# Substitutions in a minibinder against a bacterial ASCH domain-containing protein

Target, the ASCH domain-containing protein: MPRSALSIVKPAVDDIVAGRKQVEIRSWAPPFLPLLDLVLVQNTIFLRQDGQEDPDGIALAWVDVVGVHDWTPDEARAQGKQWCAGYVCWELTNVRAIDPPFPCVARRGIYALTDYSVKVS

Starting minibinder, 69 residues: DIEEAIEEIRELAIEHGQNEDDIIDIALYFLDKAKSDEERERILETMIKLLEEGKSEDQIFEVLEQLVS

Co-folded model of the target and the binder:
């Protein structure tokens, strides 16, 4: 059964694996909670349009998304980021590094990760 | 003011029929990479100009990418 994946521009997944980053900040909420065994694909370019792909994605971790809360100005300040209304924090837990990491094509949103998503070249 | 500029960007995106959430995602992406308040101001000022000119998300991204690289 294919697993769900989420793409995040480098180095965010490295930071999540290292424990430096405990939330993912998005303008949209997870489609359901809990979202278990979500694969985090770290990719190299900012995916800015539906249908856009990054062939250089690397599946680095599994996580569970167990909650969501509104992103606050105090949180943004503590994170060193510019706050904006309309964003939420995905609460990440149970972070497990994938060993060895494997290449895959990164896509926008929540997508199915299959053997055919692996980078060919 | 940065917050005021971000709201102007949102309004311009809506006026030009663009997805304002995607446009704001682009702004925050580049603001996170900026290393000074001068650079942040330049990013926001450039986005406003490009939106006023009716540029697409791709065109805006490409200009900002060169501006901060």
């Amino acid at each position: 059964m294919p697993r769900s994946a989420l793409s995040i521009v480098k180095p965010a997944v490295d930071d999540i694996v290292a424990g430096r980053k405990q939330v993912e900040i998005r303008s949209w909420a997870p489609p359901f909670l809990p979202l278990l065994d979500l694969v985090l694909v770290q990719n190299t370019i900012f995916l800015r349009q539906d249908g856009q792909e990054d062939p250089d994605g690397i599946a680095l971790a599994w996580v569970d998304v167990v909650g969501v809360h509104d992103w606050t100005p105090d949180e943004a300040r503590a994170q060193g980021k510019q706050w904006c209304a309309g964003y939420v924090c995905w609460e990440l837990t149970n972070v497990r590094a994938i060993d060895p990491p494997f290449p895959c094509v990164a896509r926008r949103g929540i997508y199915a990760l299959t053997d055919y998503s692996v980078k060919v070249s | 003011d940065i917050e005021e500029a971000i709201e102007e960007i949102r309004e311009l995106a809506i006026e030009h029929g663009q997805n304002e959430d995607d446009i704001i995602d682009i702004a925050l992406y580049f603001l996170d990479k900026a290393k000074s308040d001068e650079e942040r101001e330049r990013i926001l000022e450039t986005m406003i100009k490009l939106l006023e000119e009716g540029k697409s998300e791709d065109q805006i991204f490409e200009v900002l990418e060169q501006l901060v690289s």

The site lay mostly in target loops. Target F46 and Y87 offered aromatic surfaces, R48, K81 and R108 supplied positive charge, and Q82 through A85 mixed polar and nonpolar groups. The binder faced them with helices 1, 2 and 4.

All structures and binding outcomes here were computed rather than measured. Each candidate was built on and compared with the best design so far, called the template.

## The aromatic surfaces and flanking charges

The first candidate was E3K+R10M+L31S+D32H. E3 had grazed target Q82 and W83, and R10 target C84 and A85; L31 had rested on target Q82, and D32 had formed a salt bridge with target K81. For binding, the set was predicted to be strongly detrimental. No reliable complex emerged, possibly because removing acidic groups suited the basic site poorly.

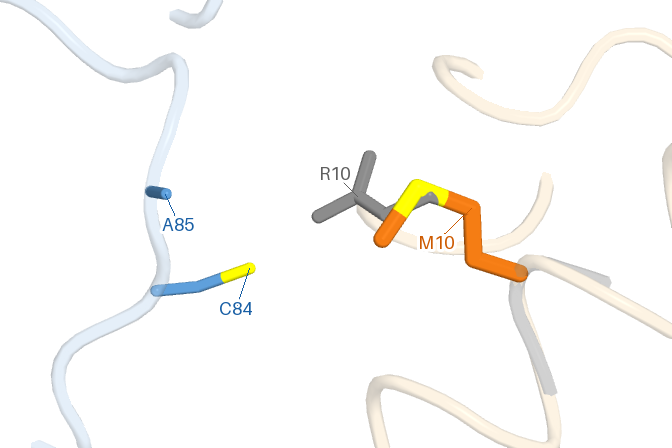
R10M overlaid on the template pose near target C84 and A85, with the old side chain gray, the new orange and target residues blue. In every panel, a dashed line is a polar contact in that particular model; the description keeps to bonds found in a majority of the models.

In R10E+I26Y+Y29I+F61S, R10 had skimmed target C84 and A85. I26 had brushed target F46, against which Y29 and F61 lay, with F61 also meeting target R48. The binder was predicted to bind far worse. Its placement was uncertain, and losing both original rings beside target F46 was a plausible cause.

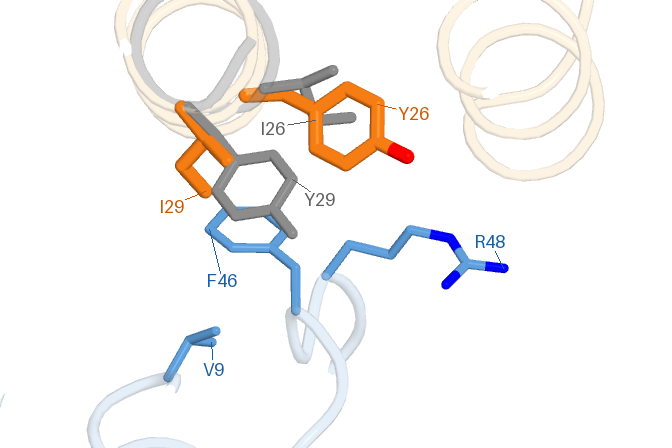
Y29I and I26Y overlaid on the template pose near target V9, F46 and R48.

I6S+D25W+I26L+E57Q altered I6, which lay against target Q82, and D25, which hydrogen-bonded to target Y87. I26 had lightly contacted target F46, and E57 target R48 and Q49. Incorporating these was expected to reduce affinity sharply. No dependable pose resulted, perhaps because tryptophan could not replace aspartate as a hydrogen-bond acceptor.

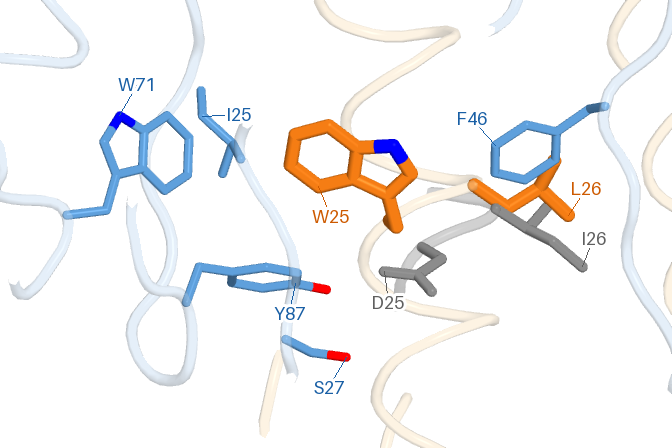
D25W and I26L with target I25, S27, F46, W71 and Y87.

Before I2M+I26K+Y29S+D58A, I2 had met target Q82, Y29 and more faintly I26 had met target F46, and D58 had paired with target R48 while hydrogen-bonding to target Q49. Afterward, the modelled complex was much less stable. Its geometry was unresolved, but removing a ring and a carboxylate may have cost both packing and charge pairing.

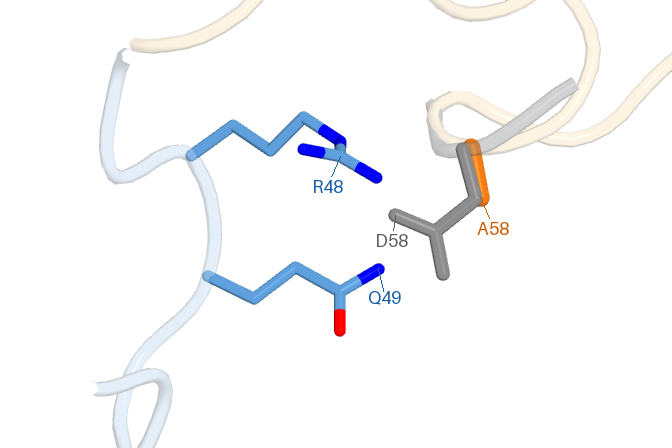
D58A overlaid on the template pose near target R48 and Q49.

I6L+D25I+L28V+F61D replaced I6 beside target Q82, D25 at target Y87, L28 against target Q82, C84 and Y87, and F61 against target F46 and R48. The target was predicted to find this a far looser partner. It could not be placed reliably. Making a hydrogen-bonding position nonpolar and a packing position charged probably mismatched both.

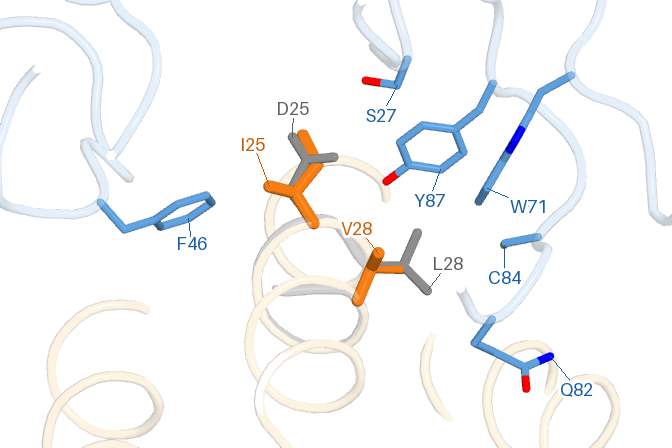
D25I and L28V overlaid on the template pose near target S27, F46, W71, Q82, C84 and Y87.

I24F+D25M+L28W+D32Q fell entirely in helix 2, where I24, D25 and L28 had engaged target Y87 and D32 had paired with target K81. The computed effect on binding was severely detrimental. No trustworthy arrangement was found; larger rings and missing acids could each have contributed.

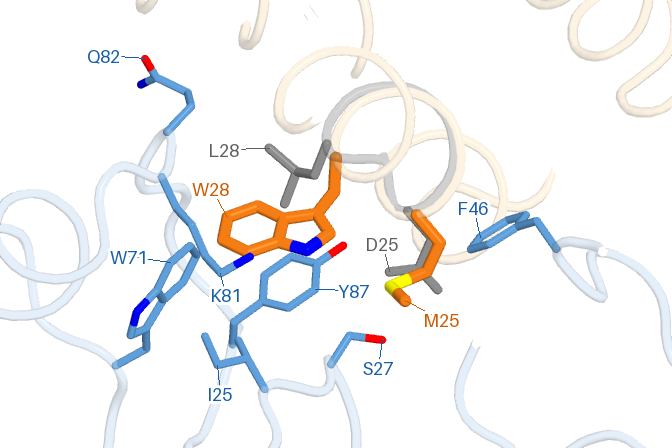
L28W and D25M overlaid on the template pose near target I25, S27, F46, W71, K81, Q82 and Y87.

In I6V+E7A+Y29E+E57S, I6 had leaned on target Q82 and Y29 on target F46, while E57 had grazed target R48 and Q49, and E7 had lacked a consistent partner. These substitutions made predicted binding far worse. The pose was uncertain, though glutamate seemed a poor replacement for tyrosine against a nonpolar ring.

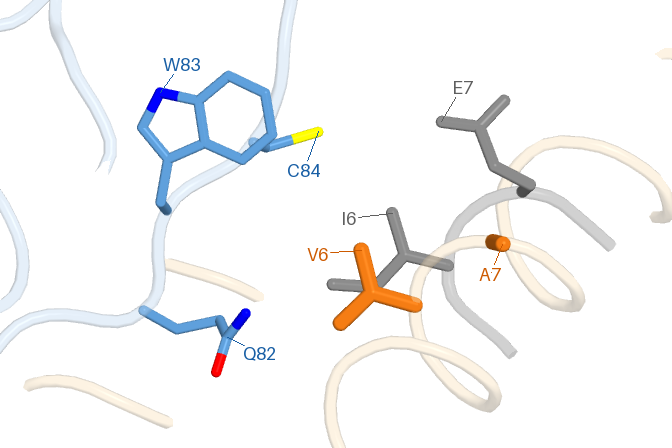
I6V and E7A with target Q82, W83 and C84.

## The rim of the interface and target R48

I2M+D21E+I24V+I26F changed I2 against target Q82 and I24 against target Y87, plus the light contacts of D21 with target S27 and Y87 and of I26 with target F46. Incorporating them greatly reduced predicted affinity. No clear binding mode emerged, and the old contacts did not explain so large a loss.

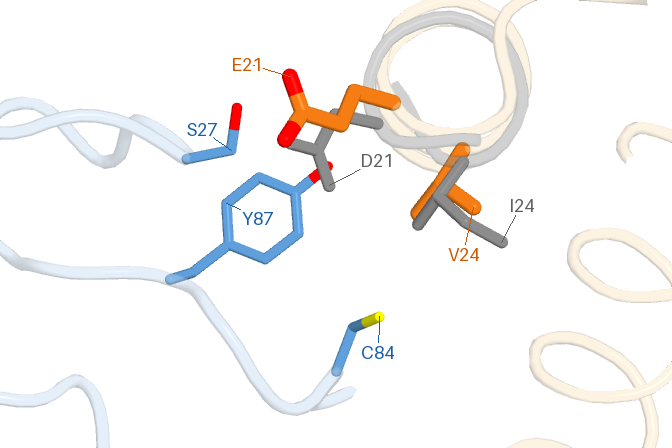
I24V and D21E with target S27, C84 and Y87.

I2M+D21S+I26K+D58L again involved I2 at target Q82 and the lightly engaged D21 and I26, now with D58, the partner of target R48 and Q49. The resulting complex was computed to be far less stable. Its structure was doubtful, but losing an acid and adding lysine near target R48 may have turned attraction into repulsion.

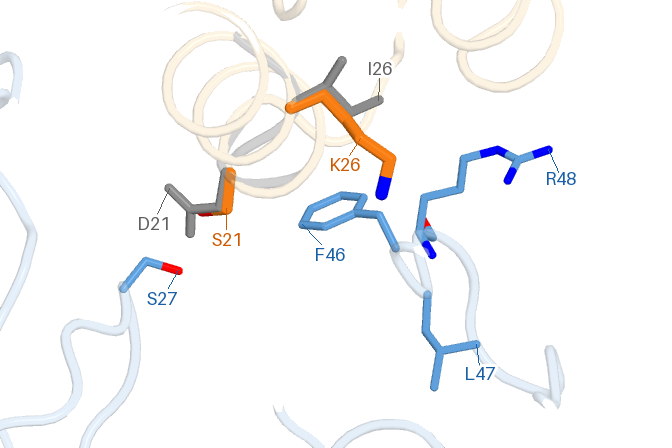
D21S and I26K overlaid on the template pose near target S27, F46, L47 and R48.

In D1N+R10Q+I24V+D58K, D1 had made no lasting contact, R10 had brushed target C84 and A85, I24 had met target Y87, and D58 had paired with target R48. This was modelled as a much looser partner. It lacked a settled pose, plausibly because the charge reversal at binder position 58 repelled the arginine.

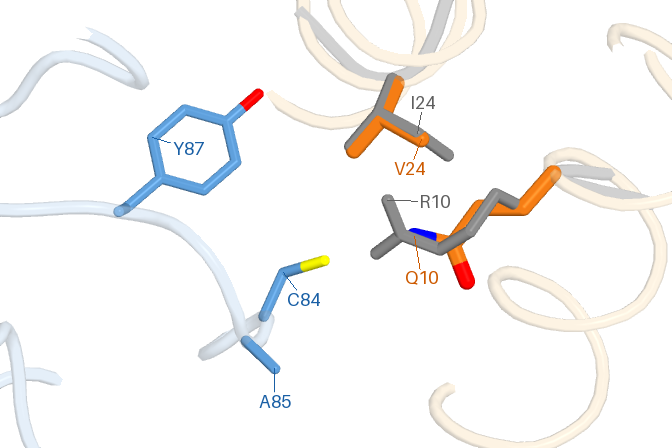
R10Q and I24V overlaid on the template pose near target C84, A85 and Y87.

I2A+D21P+L28V+D58K affected I2 and L28, both against target Q82, along with D21 near target S27 and D58 opposite target R48. For binding, the combination was predicted to be highly detrimental. Placement was unreliable, leaving reduced packing, a helical proline and charge reversal as possible causes.

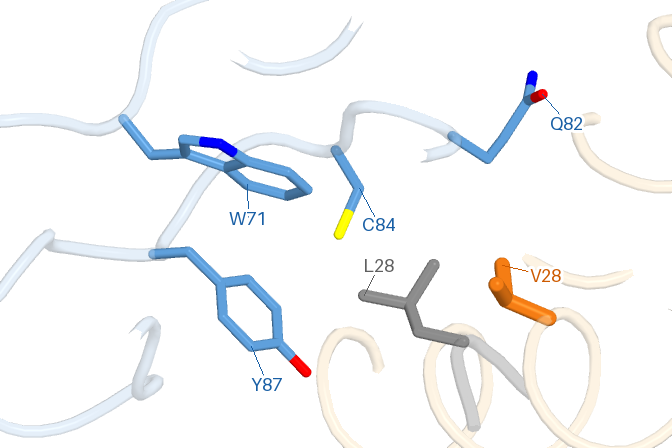
L28V with target W71, Q82, C84 and Y87.

I2M+D21T+I24V+F61Y replaced I2 at target Q82, D21 near target S27 and Y87, I24 at target Y87, and F61 at target F46 and R48. This candidate was predicted to bind better and became the template. The new side chains kept the same partners. Elsewhere, binder E3 settled against target W83 and binder D25 hydrogen-bonded to target S27, while binder L28 left target Q82. Keeping a ring at position 61 may have preserved packing while the fit adjusted, but no substitution could be credited alone.

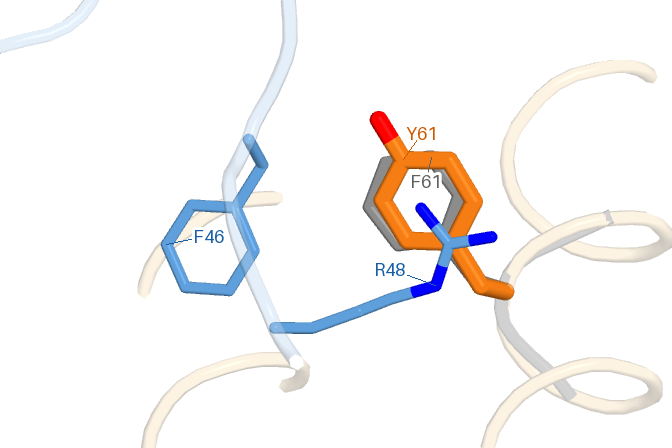
F61Y with target F46 and R48.

In A5K+R40K+E57A+E62D, only E57 had a regular contact, a faint one with target R48. Incorporating the set boosted predicted affinity, and it was carried into the template. K5 and K40 made no persistent contacts, while A57 grazed target Q49 and D62 target R48. Binder I26 now rested on target R48 and binder D58 hydrogen-bonded to target Q52, although the bond to target S27 disappeared. The gain may have come indirectly, from a closer fit around the arginine.

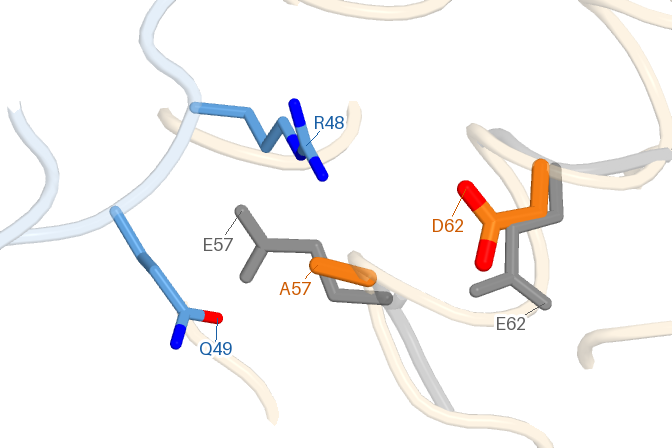
E57A and E62D with target R48 and Q49.

## The helix faces along target F46 and K81 to Y87

Before V24I+I26Y+L28M+L31H, V24 had met target Y87, I26 target R48, L28 target C84 and Y87, and L31 target Q82. Following these substitutions, the modelled complex was much less stable. Those contacts survived, with Y26 adding target F46 and M28 target W71, and binder D62 paired with target R48. However, binder D25, while regaining target S27, lost its packing with target F46 and its backbone hydrogen bond with target Y87; binder D58 lost target Q52. Added bulk may have displaced interactions worth more than those it created.

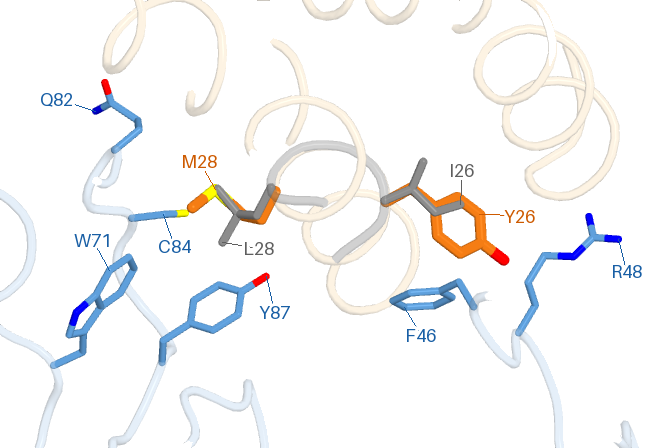
L28M and I26Y with target F46, R48, W71, Q82, C84 and Y87.

In I6M+R10E+T21S+D22P, I6 had lain against target Q82 and C84, R10 had hydrogen-bonded to the backbone of target A85, T21 had skimmed target S27 and Y87, and D22 had paired with target R108. The target was expected to find this a far looser partner. No credible pose emerged, perhaps because glutamate could not donate that hydrogen bond and proline could not form the salt bridge.

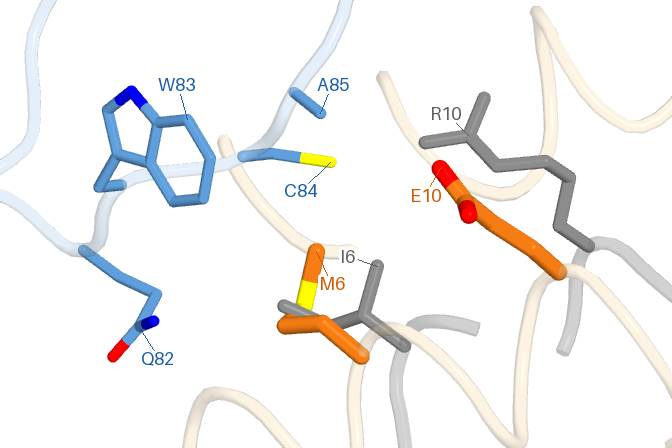
I6M and R10E with target Q82, W83, C84 and A85.

I6V+I14K+I26H+D58E changed I6 at target Q82 and C84, the unengaged I14, I26 at target R48, and D58 at target R48 and Q52. The predicted effect was strongly detrimental. V6 kept only target C84, E58 kept only the salt bridge, H26 met target F46 and R48, and K14 stayed unengaged. Despite some gains elsewhere, binder M2 lost target Q82 and binder Y61 lost target F46. Side-chain length and shape therefore seemed to matter even where charge was conserved.

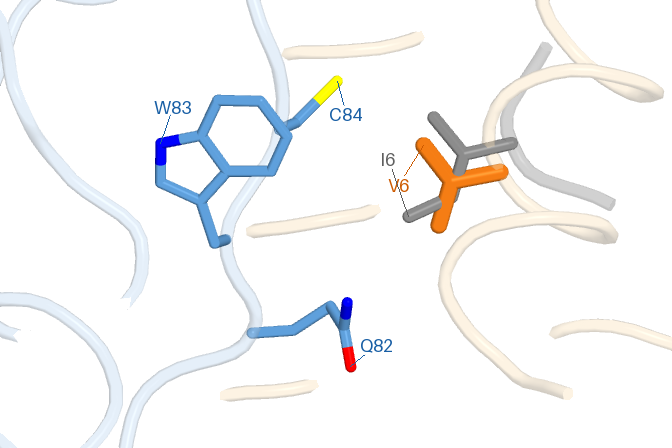
I6V with target Q82, W83 and C84.

In E3V+Y29W+D32Q+Y61Q, E3 had rested on target W83, Y29 on target V9 and F46, and Y61 on target F46 and R48, while D32 had paired with target K81. The candidate was predicted to bind far worse. V3 and Q32 made only glancing contacts, W29 kept target V9, and Q61 lay against target R48 and hydrogen-bonded to it. Losing the packing on target F46 from positions 29 and 61, along with the salt bridge, probably outweighed that new bond.

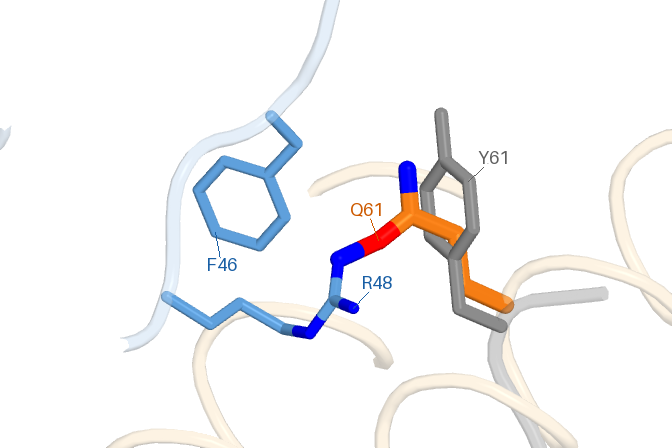
Y61Q with target F46 and R48.

## The whole interface

The best design carried I2M+A5K+D21T+I24V+R40K+E57A+F61Y+E62D. It had a confidently modelled interface and was predicted to bind far better than the starting binder.

Final sequence: DMEEKIEEIRELAIEHGQNETDIVDIALYFLDKAKSDEEKERILETMIKLLEEGKSADQIYDVLEQLVS

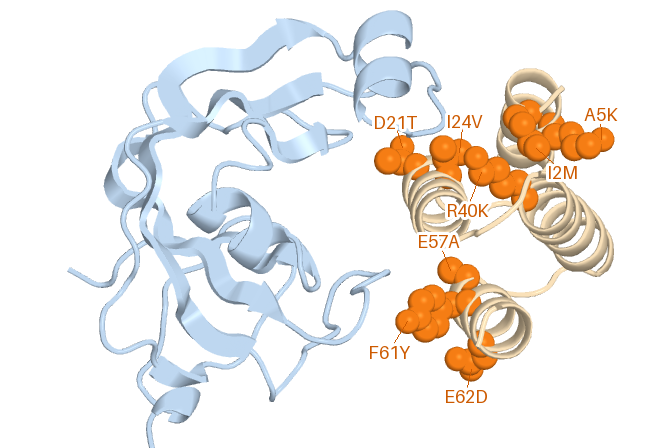
The final complex, with the target pale blue, the binder pale orange and side chains that differ from the start as orange spheres.

Because substitutions always came in groups, preferences at single positions remained inferences. The predictions favored aspartates at binder positions 22, 32 and 58, facing target R108, K81 and R48 respectively, and at 25 for hydrogen bonding to target Y87. They favored tyrosines at binder 29 and 61 against target F46, and modest aliphatic side chains at binder 24 and 28 against target Y87 and at 26 against target R48. Along target Q82 to A85, they favored nonpolar packing from binder M2, I6 and L31, supported by binder E3 and R10.

The changes to avoid, by these predictions, were removing or reversing the paired acids, stripping the rings from target F46, and crowding helix 2 with larger side chains. The favored designs kept the salt bridges and aromatic packing, with conservative changes at the main contacts and freer ones around them.